# HC and LC substitutions at the arginine-rich face of a Sphaerobacter receiver protein

One helical arginine of the target set the character of this site: the binder met it with an acid, a hydrophobic side chain and a like charge. The target was a response regulator receiver protein from Sphaerobacter, a family that typically takes up a phosphoryl group from a partner kinase. The binder was an antibody Fv, with heavy chain HC and light chain LC, numbered sequentially along each chain shown.

Target sequence: MAGTRILVIDDDRSFIHHMQTALRGLGEVRVTTCGVDGLRTVEHWEPDVVMLDLLLHDVDGFTLLERLTGPDCRHRPAVLCLTDGLGAGMRHIRGTYWPVGTVVRTAPAHQLRRAVLHAASTRHRHLAAATA

Starting binder sequence: VH: EVKLHQSGAELVNPGASVKISCKAPGYTYTLAGIEWVKQRPGHGLEWIGEIDAQLKVINYNEKFKDKATFTADTSSNTAYMQLSSLTSDDSAVYYCAKRPKFYWGQGTTVTVSS VL: DIELTQSPSSMYASLGERVTITCKASQDIDNVLNWFQQKPGKSPKTLIYHASKLADGVPSRFSGSGSGQDYSLIISSLEFEDMGIYYCLQGKKLPLTFGGGTKLELK

Folding the sequences together gives this model.
């Protein structure tokens, strides 16, 4: 997993710091604080995993999720939606968008790291299956 | 591959407006990430701005914010650029291109008569 | 605005020759750089995106390299069809900006 590219799209500075600390050593971590900058980073940097706050100030987070998981994003990163807890809307997201998961924002570092590694691994399996 | 089709050449009077269209025929996603570019002889390429109709994002180059207006019609999968208050400096070839790899339209020549 | 300086502004080269065109950015653009080819009367055609990735349908004699502020387009063995003008574009920071172009002519 050396060289895993992880993008965090979130404008909460304390959470961003927590994420950067928790993910240290997993690979390269980049942060953007708005959806437009996040999308541009996906387009030119091509991260393996995107950690996405759906409550963005500049664009609709669900529309951005649809963009990242749809045909316009040929790189197709795995997306982890950041949540305060599991809800019915979050369950729908998991079942609708490929490959999407959720992770609780307050989870301890080892759980955040495991979620990222699992998302990256799931993405690799799905990309291999799609080309077979 | 994406193939963008632009509207035809325009010959217009000074002070008028023109509306250039850009369509992605046969493609299922809509007007996500359309860039507009100006090319005058001897002046290379200039970025006018961009529109993302899906995300409802429009960015103008400050140089063109009072010259160009971007719109989109999602039902026809067509982006538009309107150029207003035309002068001879606006005579150019105008391109649309699809981000991020920049699939280019064929260009639309606008000639402002003197 | 980020300025892109292309070198040379024009050049002559022979068939089969290795050609290198450079693009220098006024600040770090983190590989967010495209290369385009434009032939007379035609729209630009994308050759390279993200500094080094070959666009679909582009011959493998084209390659891109560089990082930070310094980037190059390389044609390993020049073909007659490669004549035209080459442009770089940075997409790191708005406004997007193009290099001044490099005109490539047959010697």
């Amino acid at each position: 997993m050396a060289g895993t590219r992880i993008l965090v799209i979130d404008d909460d500075r304390s959470f961003i710091h927590h994420m950067q600390t928790a993910l240290r050593g997993l690979g390269e971590v980049r942060v953007t604080t708005c959806g437009v900058d996040g999308l541009r980073t996906v387009e030119h940097w091509e991260p393996d995993v995107v950690m996405l706050d759906l409550l963005l100030h500049d664009v609709d987070g669900f529309t951005l999720l649809e963009r990242l998981t749809g045909p316009d994003c040929r790189h197709r990163p795995a997306v982890l939606c950041l949540t305060d807890g599991l809800g019915a809307g979050m369950r729908h997201i998991r079942g609708t968008y490929w490959p999407v998961g959720t992770v609780v924002r307050t989870a301890p570092a080892h759980q955040l790291r495991r979620a990222v590694l699992h998302a990256a691994s799931t993405r690799h399996r799905h990309l291999a299956a799609a080309t077979a | 591959e994406v193939k963008l089709h632009q509207s035809g050449a325009e010959l217009v009077n000074p002070g008028a407006s023109v509306k250039i269209s850009c369509k992605a025929p046969g493609y299922t996603y809509t007007l996500a990430g359309i860039e507009w570019v100006k090319q005058r002889p001897g002046h290379g390429l200039e970025w006018i701005g961009e529109i993302d109709a899906q995300l409802k994002v429009i960015n103008y180059n400050e140089k063109f914010k009072d010259k160009a207006t971007f719109t989109a019609d999602t039902s026809s999968n067509t982006a538009y650029m309107q150029l207003s208050s035309l002068t001879s400096d606006d005579s150019a070839v105008y391109y649309c291109a699809k981000r991020p790899k920049f699939y280019w339209g064929q260009g639309t020549t606008v000639t402002v008569s003197s | 605005d980020i300025e892109l300086t292309q070198s040379p502004s024009s050049m002559y080269a022979s068939l089969g020759e290795r050609v290198t065109i450079t693009c220098k950015a006024s600040q770090d653009i983190d590989n967010v750089l495209n290369w385009f080819q434009q032939k007379p009367g035609k729209s630009p055609k994308t050759l390279i995106y993200h500094a080094s990735k070959l666009a679909d349908g582009v011959p493998s004699r084209f390659s891109g390299s560089g990082s930070g502020q310094d980037y190059s387009l390389i044609i390993s063995s020049l073909e007659f069809e490669d004549m035209g003008i080459y442009y770089c574009l940075q997409g790191k920071k708005l406004p997007l900006t193009f290099g001044g172009g490099t005109k490539l002519e047959l010697k």

The arginine is target Arg40. In the starting design, HC Glu50 (CDR-H2) formed a salt bridge with it, LC Leu94 (CDR-L3) packed against it, and HC Arg99 (CDR-H3) lay close by while pairing with target Glu43. Nearby, HC Asp52 paired with target Arg67, LC Asp30 with Arg30, LC Asp56 with Arg74 and LC Lys53 with Glu46. HC Leu55 and HC Val57 covered a hydrophobic patch that included target Val36, Val59 and Leu64.

Structures and binding outcomes alike are computed estimates of interface quality, with no experiment behind them. Each step was compared with the baseline, the best design up to that point.

## HC Gly33Asp + HC Arg99Tyr + LC Asp30Phe + LC Val32Ile

Predicted binding of the target by this binder after HC Gly33Asp + HC Arg99Tyr + LC Asp30Phe + LC Val32Ile deteriorated sharply, and the starting design stayed the baseline. HC Arg99 had paired with target Glu43, LC Asp30 with target Arg30, and LC Val32 had packed on target His44; HC Gly33 had only grazed Arg67. The variant could not be placed reliably, so its new contacts are unknown. Two substitutions replaced charged partners with neutral rings, which probably contributed.

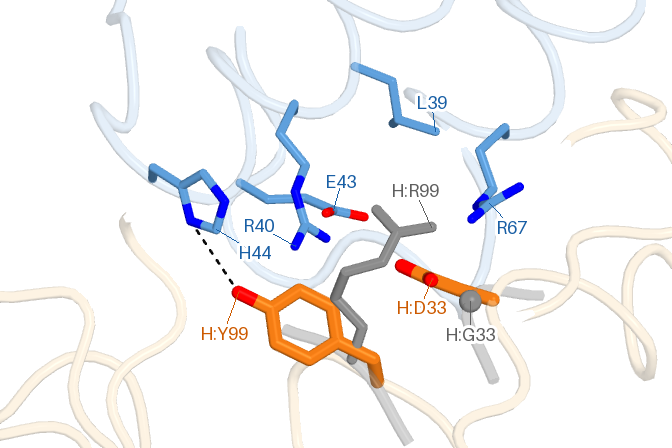
Close-up of HC Arg99Tyr and HC Gly33Asp, with old side chains gray, new ones orange and target residues, including Arg40, Glu43 and Arg67, blue. Here and below, any dashes link polar atoms that lie close in one sampled model; only those that persist from model to model count as bonds in the text.

## HC Tyr29Ile + LC Lys53Arg

Computed HC Tyr29Ile + LC Lys53Arg vs. the baseline; the outcome was strongly negative for binding, and neither substitution was kept. HC Tyr29 (CDR-H1) had made only light contact with target Pro71 and Asp72, while LC Lys53 (CDR-L2) had paired with target Glu46. Arginine keeps the positive charge, so charge loss cannot explain the result. No trustworthy placement emerged, and the old contacts do not account for so large a drop.

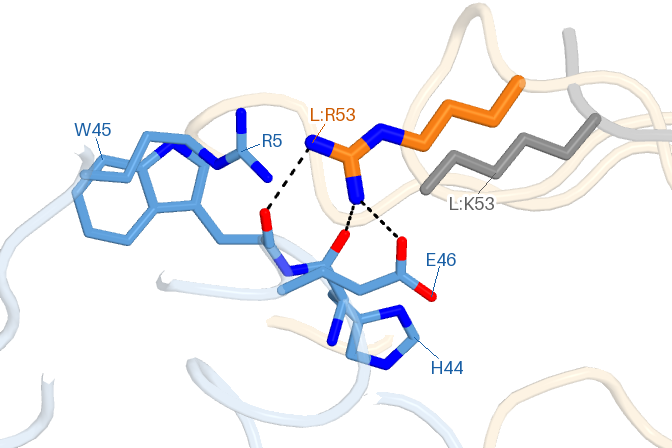
Close-up of LC Lys53Arg, with target Arg5, His44, Trp45 and Glu46 drawn.

## HC Glu50Tyr + HC Asp52Tyr + HC Leu55Ile + LC Tyr49Phe

Following HC Glu50Tyr + HC Asp52Tyr + HC Leu55Ile + LC Tyr49Phe, the binder–target complex showed severely impaired predicted binding, and the baseline was unchanged. The two CDR-H2 acids had formed salt bridges with target Arg40 and Arg67. HC Leu55 had packed on target Val59, Thr63 and Leu64, and LC Tyr49, a framework residue, had lightly touched Glu46. Tyrosine cannot replace an acid's negative charge, a likely part of the loss, although the four substitutions were not separated and the model gave no dependable new interface.

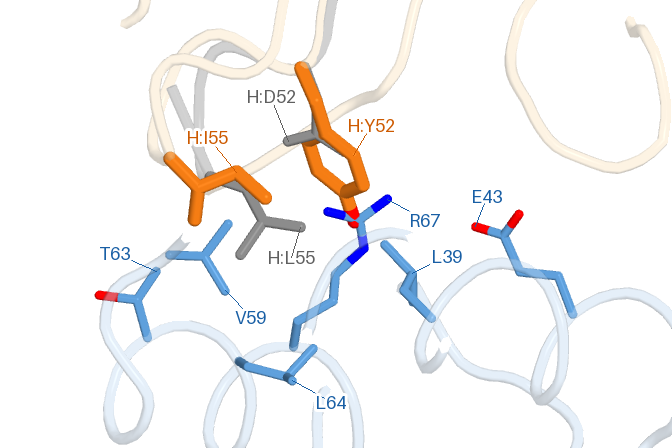
Close-up of HC Leu55Ile and HC Asp52Tyr, the variant laid onto the earlier design's pose, with target residues including Val59, Leu64 and Arg67 drawn.

## HC Tyr29Arg + LC Asp30Ser

Predicted binding of the target by this binder after HC Tyr29Arg + LC Asp30Ser deteriorated heavily, so both were dropped. HC Tyr29 had brushed target Pro71 and Asp72; LC Asp30 (CDR-L1) had held a salt bridge with target Arg30. Serine carries no charge and could not keep that pairing, which may have mattered. The new arginine's contacts could not be judged, because the modelled complex was unreliable.

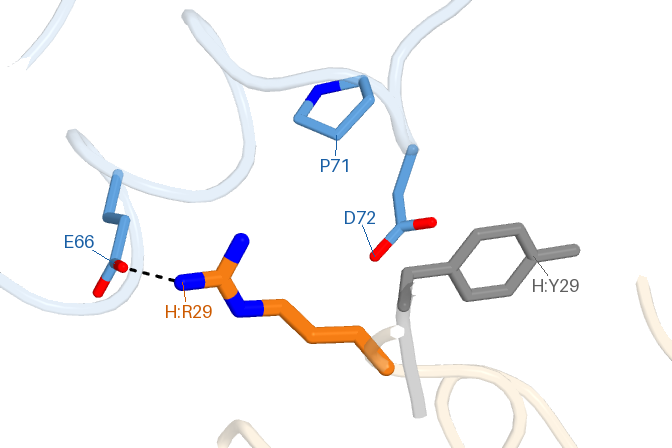
Close-up of HC Tyr29Arg, with target Glu66, Pro71 and Asp72 drawn.

## LC Lys92Phe + LC Leu94Ser

Computed LC Lys92Phe + LC Leu94Ser vs. the baseline; the outcome was positive for binding, and both CDR-L3 substitutions were carried forward. LC Lys92 had no steady target contact, nor did Phe92. LC Leu94 had packed on target Arg40, and Ser94 gave that up. HC Arg99 now packed on Arg40, and LC Asp30 gained packing and a hydrogen bond with target His44. In exchange, HC Arg99 lost its packing on Glu43, and LC His50 its hydrogen bond to the His44 backbone. The smaller serine may have left room at Arg40, but the pair was not tested separately.

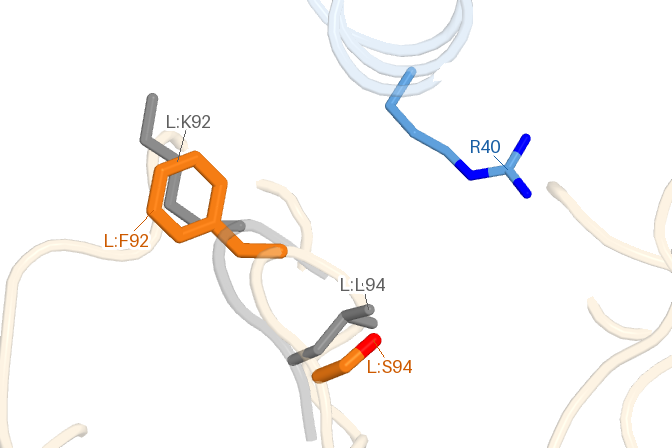
Close-up of LC Leu94Ser and LC Lys92Phe, with target Arg40 drawn.

## HC Tyr27Ile + HC Val57Glu + LC Asp30Ser + LC Val32Ile

Following HC Tyr27Ile + HC Val57Glu + LC Asp30Ser + LC Val32Ile, the binder–target complex showed greatly impaired predicted binding, and the baseline stood. HC Tyr27 (CDR-H1) had touched target Asp72 lightly, and HC Val57 (CDR-H2) had rested lightly against target Val36 and Val59. LC Asp30 had engaged Arg30 and His44, and LC Val32 had packed on His44. A charged glutamate is poorly suited to two target valines, a plausible contributor alongside the lost LC acid. The variant's own contacts were not resolved.

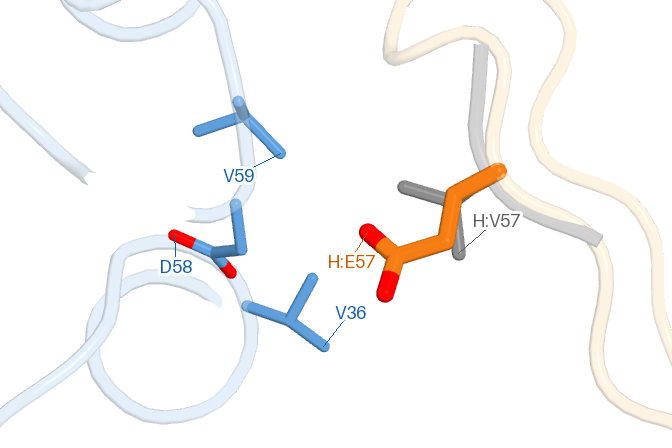
Close-up of HC Val57Glu, the variant laid onto the earlier design's pose, with target Val36, Asp58 and Val59 drawn.

## HC Gln54Gly + HC Pro100Asp + LC Asn31Glu + LC Gly91Glu

Predicted binding of the target by this binder after HC Gln54Gly + HC Pro100Asp + LC Asn31Glu + LC Gly91Glu improved, and all four became part of the baseline. HC Gln54 had packed on and hydrogen-bonded to target Arg67; Gly54 merely grazed it. HC Asp100 (CDR-H3) kept the packing on Glu43, despite the like charge, and added a salt bridge with target Arg74. LC Glu31 paired with Arg30, taking over from LC Asp30, while LC Glu91 paired with Arg40 and hydrogen-bonded to His44. The binder also shifted on the target, and HC Glu35 gained a salt bridge with Arg40. Three new acids facing basic residues offer a reasonable explanation, though no single one can be credited.

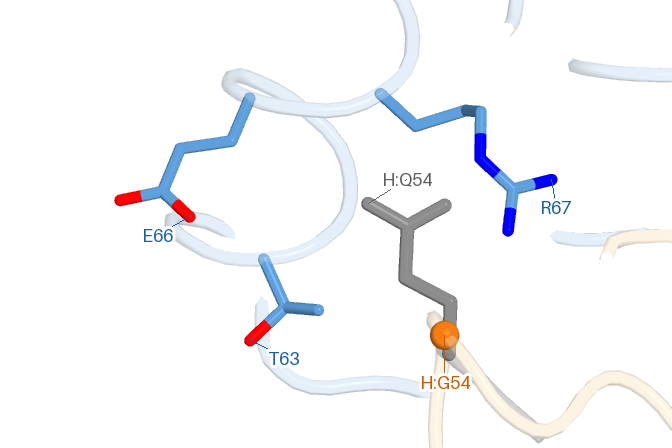
Close-up of HC Gln54Gly, with target Thr63, Glu66 and Arg67 drawn.

## HC Val57Ala

Computed HC Val57Ala vs. the baseline; the outcome was strongly negative for binding, and valine was retained. HC Val57 had packed on target Val36 and Val59, whereas Ala57 only skimmed them, and HC Leu55 lost its packing on Val59. Alanine's smaller side chain probably covered the patch less well. As the only substitution, it tied the predicted loss directly to this position.

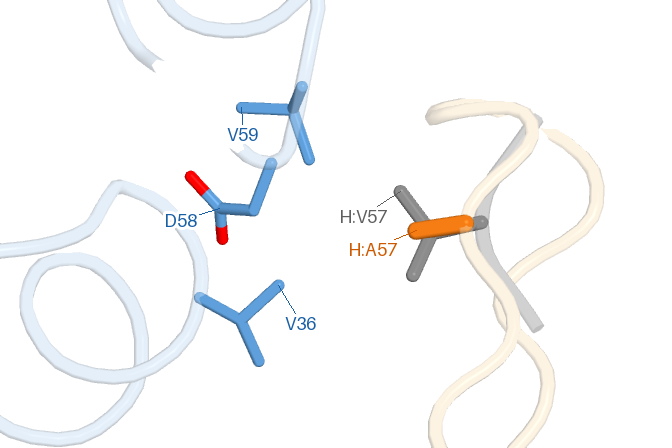
Close-up of HC Val57Ala, with target Val36, Asp58 and Val59 drawn.

## HC Glu35Asp + HC Gly54Asn + HC Arg99Phe + LC Tyr49Asn

Following HC Glu35Asp + HC Gly54Asn + HC Arg99Phe + LC Tyr49Asn, the binder–target complex showed badly impaired predicted binding, and none was adopted. HC Glu35 (CDR-H1) had paired with target Arg40, and HC Arg99 with Glu43 while also packing on Arg40. HC Gly54 and LC Tyr49 had made only light contacts. Phenylalanine cannot form the salt bridge to Glu43, a probable cost, but the group was not dissected and its placement was uncertain.

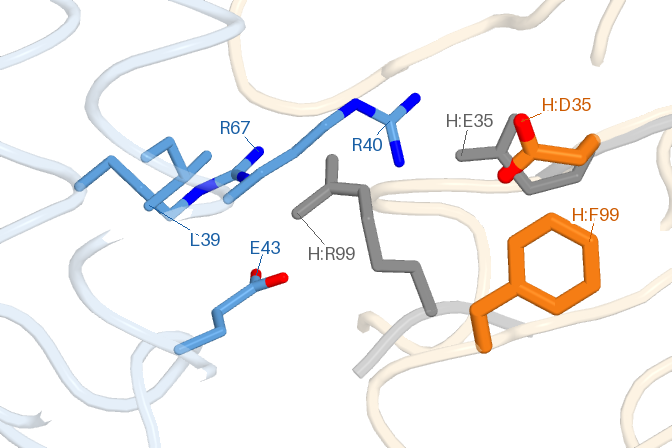
Close-up of HC Arg99Phe and HC Glu35Asp, the variant laid onto the earlier design's pose, with target Leu39, Arg40, Glu43 and Arg67 drawn.

## HC Asp100Pro + LC Glu31Lys + LC Glu91Gly + LC Ser94Leu

Predicted binding of the target by this binder after HC Asp100Pro + LC Glu31Lys + LC Glu91Gly + LC Ser94Leu deteriorated drastically, and the baseline was kept. Three positions returned to their starting residues, while LC position 31 received a positive charge. The baseline acids had paired with target Arg74, Arg30 and Arg40, and LC Ser94 had hydrogen-bonded to target Asp37 through both backbone and side chain. Removing all three acids probably weakened the match to the arginines, although no reliable new contacts were available.

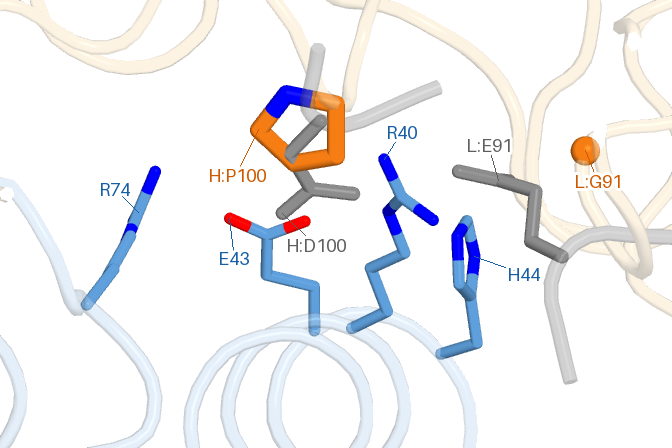
Close-up of HC Asp100Pro and LC Glu91Gly, with target Arg40, Glu43, His44 and Arg74 drawn.

## HC Tyr29Phe + HC Glu35Trp + LC Ser94Arg + LC Leu96Phe

Computed HC Tyr29Phe + HC Glu35Trp + LC Ser94Arg + LC Leu96Phe vs. the baseline; the outcome was strongly negative for binding, and all four were discarded. HC Phe29 still grazed target Asp72, and LC Phe96 still packed on Arg40. HC Trp35, however, had no steady contact where Glu35 had paired with Arg40. LC Arg94 exchanged hydrogen bonds to Asp37 for a salt bridge, but brought a like charge near Arg40. LC Asp30 regained its pairing with Arg30, yet packing by HC Leu55, Val57 and Arg99 was reduced. The exchange of an acid for a neutral ring beside Arg40 is one likely cause.

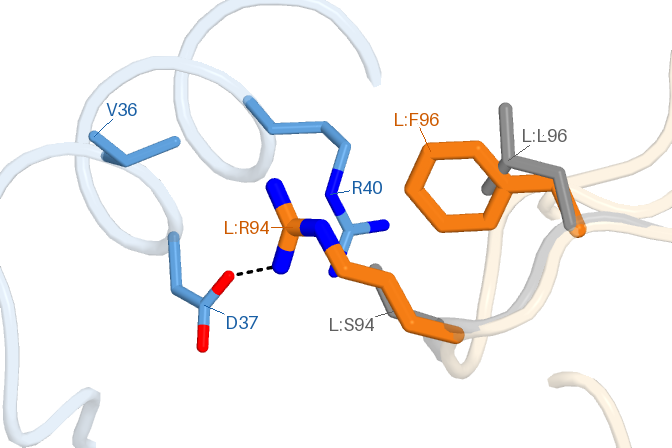
Close-up of LC Ser94Arg and LC Leu96Phe, the old binder laid onto the new pose, with target Val36, Asp37 and Arg40 drawn.

## HC Glu50Asp + LC Tyr49Gly + LC Phe92Pro + LC Leu96Gly

Following HC Glu50Asp + LC Tyr49Gly + LC Phe92Pro + LC Leu96Gly, the binder–target complex showed profoundly impaired predicted binding, leaving the baseline in place. HC Glu50 had paired with target Arg40, and LC Leu96 had packed on it. LC Tyr49 and LC Phe92 had made slight contacts. Glycine has no side chain to replace leucine's packing, which may have contributed. HC Asp50 kept the charge on a shorter side chain, but its effect could not be isolated or its contacts trusted.

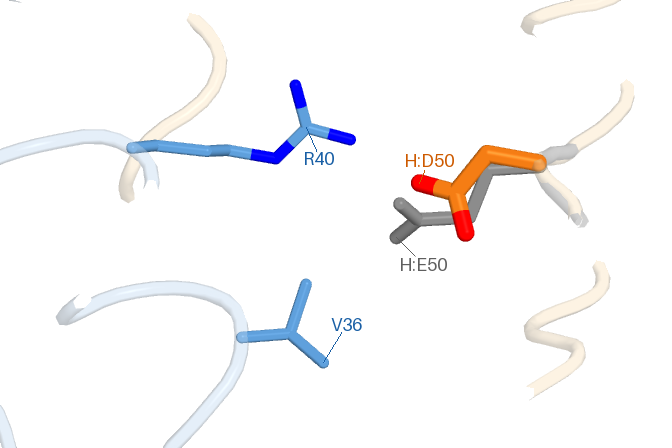
Close-up of HC Glu50Asp, the variant laid onto the earlier design's pose, with target Val36 and Arg40 drawn.

## HC Arg99Trp + HC Asp100Asn + LC Glu31Tyr + LC Tyr49Ser

Predicted binding of the target by this binder after HC Arg99Trp + HC Asp100Asn + LC Glu31Tyr + LC Tyr49Ser deteriorated by a wide margin, so the baseline did not change. HC Arg99, HC Asp100 and LC Glu31 had formed salt bridges with target Glu43, Arg74 and Arg30, respectively. LC Tyr49 had lightly touched Glu43, His44 and Arg74. Replacing three charged residues with neutral ones is a likely reason for the loss, though their shares are unknown and the modelled pose was not dependable.

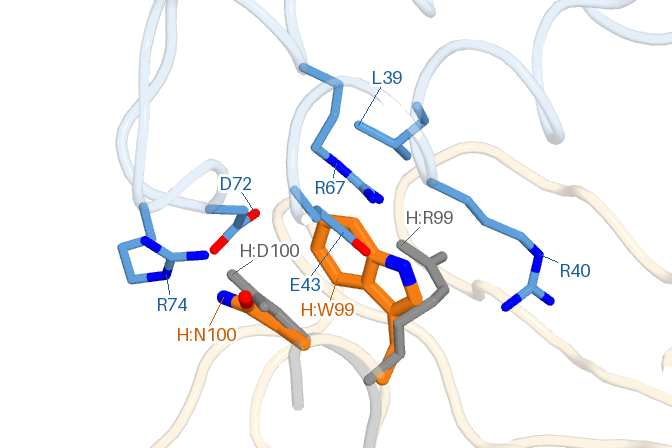
Close-up of HC Arg99Trp and HC Asp100Asn, the variant laid onto the earlier design's pose, with target residues including Arg40, Glu43 and Arg74 drawn.

## HC Val57Thr + LC Asn34Glu

Computed HC Val57Thr + LC Asn34Glu vs. the baseline; the outcome was strongly negative for binding, and both were rejected. HC Thr57 only skimmed target Val36 and Val59, where valine had packed. LC Asn34 (CDR-L1) had grazed His44, and Glu34 found no steady partner. The binder shifted: HC Lys98 gained a salt bridge with Asp72, but HC Arg99 lost its packing on Arg40 and HC Asp100 its packing on Glu43. Threonine's polarity probably suited the valine patch less well, although LC Asn34Glu may also have contributed.

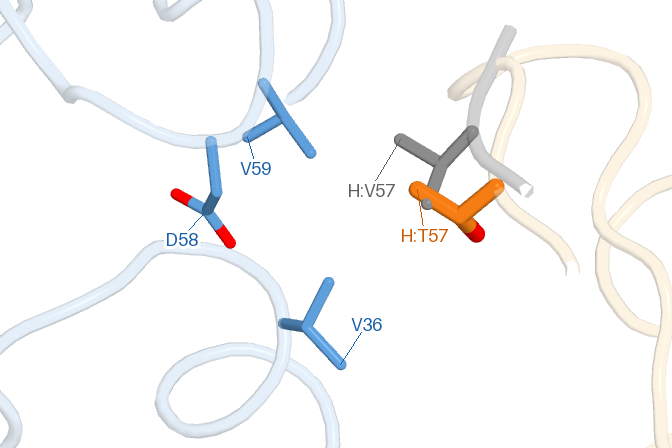
Close-up of HC Val57Thr, with target Val36, Asp58 and Val59 drawn.

## LC Tyr49Trp

Following LC Tyr49Trp, the binder–target complex showed improved predicted binding, and tryptophan joined the baseline. LC Tyr49 had only brushed target Glu43, His44 and Arg74; Trp49 packed on His44 and Arg74. HC Arg99 also gained packing on target Leu39. The larger aromatic surface probably filled this part of the interface better, and no other substitution shared the credit.

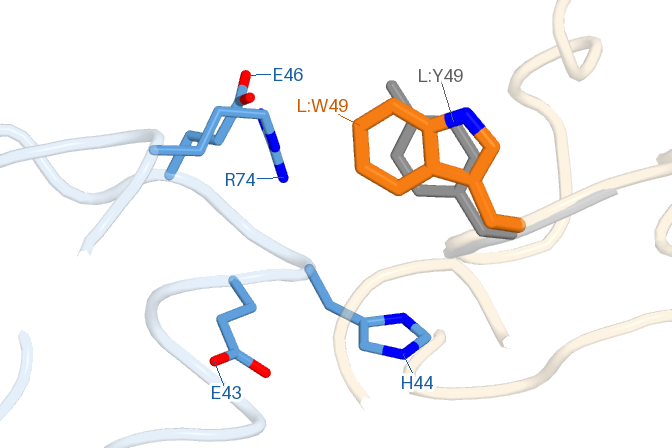
Close-up of LC Tyr49Trp, with target Glu43, His44, Glu46 and Arg74 drawn.

## LC Phe92Ile

Predicted binding of the target by this binder after LC Phe92Ile deteriorated, and phenylalanine was retained. LC Phe92 had lightly touched target Val31 and Asp37; Ile92 lightly touched Asp37 and Thr41. Elsewhere, LC Ser94 lost its hydrogen bonds to Asp37, and LC Lys53 its hydrogen bond to the His44 backbone. The direct contacts were slight on both sides, so the loss of the aromatic ring is only a tentative explanation.

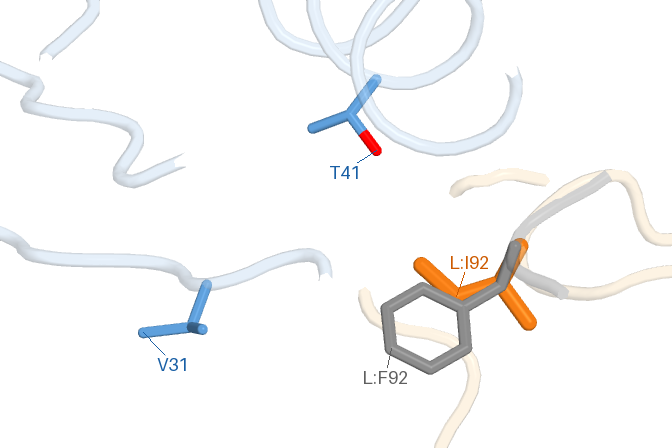
Close-up of LC Phe92Ile, with target Val31 and Thr41 drawn.

## The overall best design

The best design was the one reached with LC Tyr49Trp. It also carried LC Lys92Phe, LC Leu94Ser, HC Gln54Gly, HC Pro100Asp, LC Asn31Glu and LC Gly91Glu, and its predicted binding was far better than that of the start.

Final binder sequence: VH: EVKLHQSGAELVNPGASVKISCKAPGYTYTLAGIEWVKQRPGHGLEWIGEIDAGLKVINYNEKFKDKATFTADTSSNTAYMQLSSLTSDDSAVYYCAKRDKFYWGQGTTVTVSS VL: DIELTQSPSSMYASLGERVTITCKASQDIDEVLNWFQQKPGKSPKTLIWHASKLADGVPSRFSGSGSGQDYSLIISSLEFEDMGIYYCLQEFKSPLTFGGGTKLELK

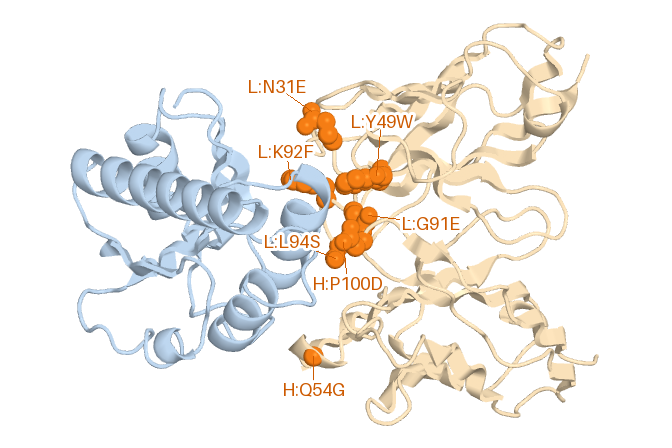
The whole final complex, with the target pale blue, the binder pale orange and side chains that differ from the start shown as orange spheres.

## What this target wants from a binder

The predictions favored acids facing the target's arginines. In the final model, HC Glu35, HC Glu50 and LC Glu91 paired with Arg40, HC Asp52 with Arg67, HC Asp100 with Arg74 and LC Glu31 with Arg30. Every tested replacement of these acids accompanied a large predicted loss, but always within a group, so their individual worth remains open. HC Arg99 was the basic counterpart, paired with Glu43; tyrosine, phenylalanine and tryptophan there all appeared in failing groups.

The clearest hydrophobic requirement was HC Val57 against Val36 and Val59. Alanine alone was predicted to be much worse, and groups containing threonine or glutamate also failed. HC Leu55 supported the same patch, and isoleucine there was tried only within a failing group.

On the light chain, the predictions favored tryptophan at position 49, packed on His44 and Arg74, and phenylalanine over isoleucine at position 92. Both comparisons were single substitutions. Phenylalanine, asparagine, glycine and serine at position 49 appeared only in failing groups. Serine at position 94 accompanied a gain and later hydrogen-bonded to Asp37, while leucine and arginine there accompanied losses, again in company.

The predictions therefore advise against trimming or polarizing HC Val57, and more tentatively against neutralizing the paired charges or placing extra positive charge beside Arg30 or Arg40.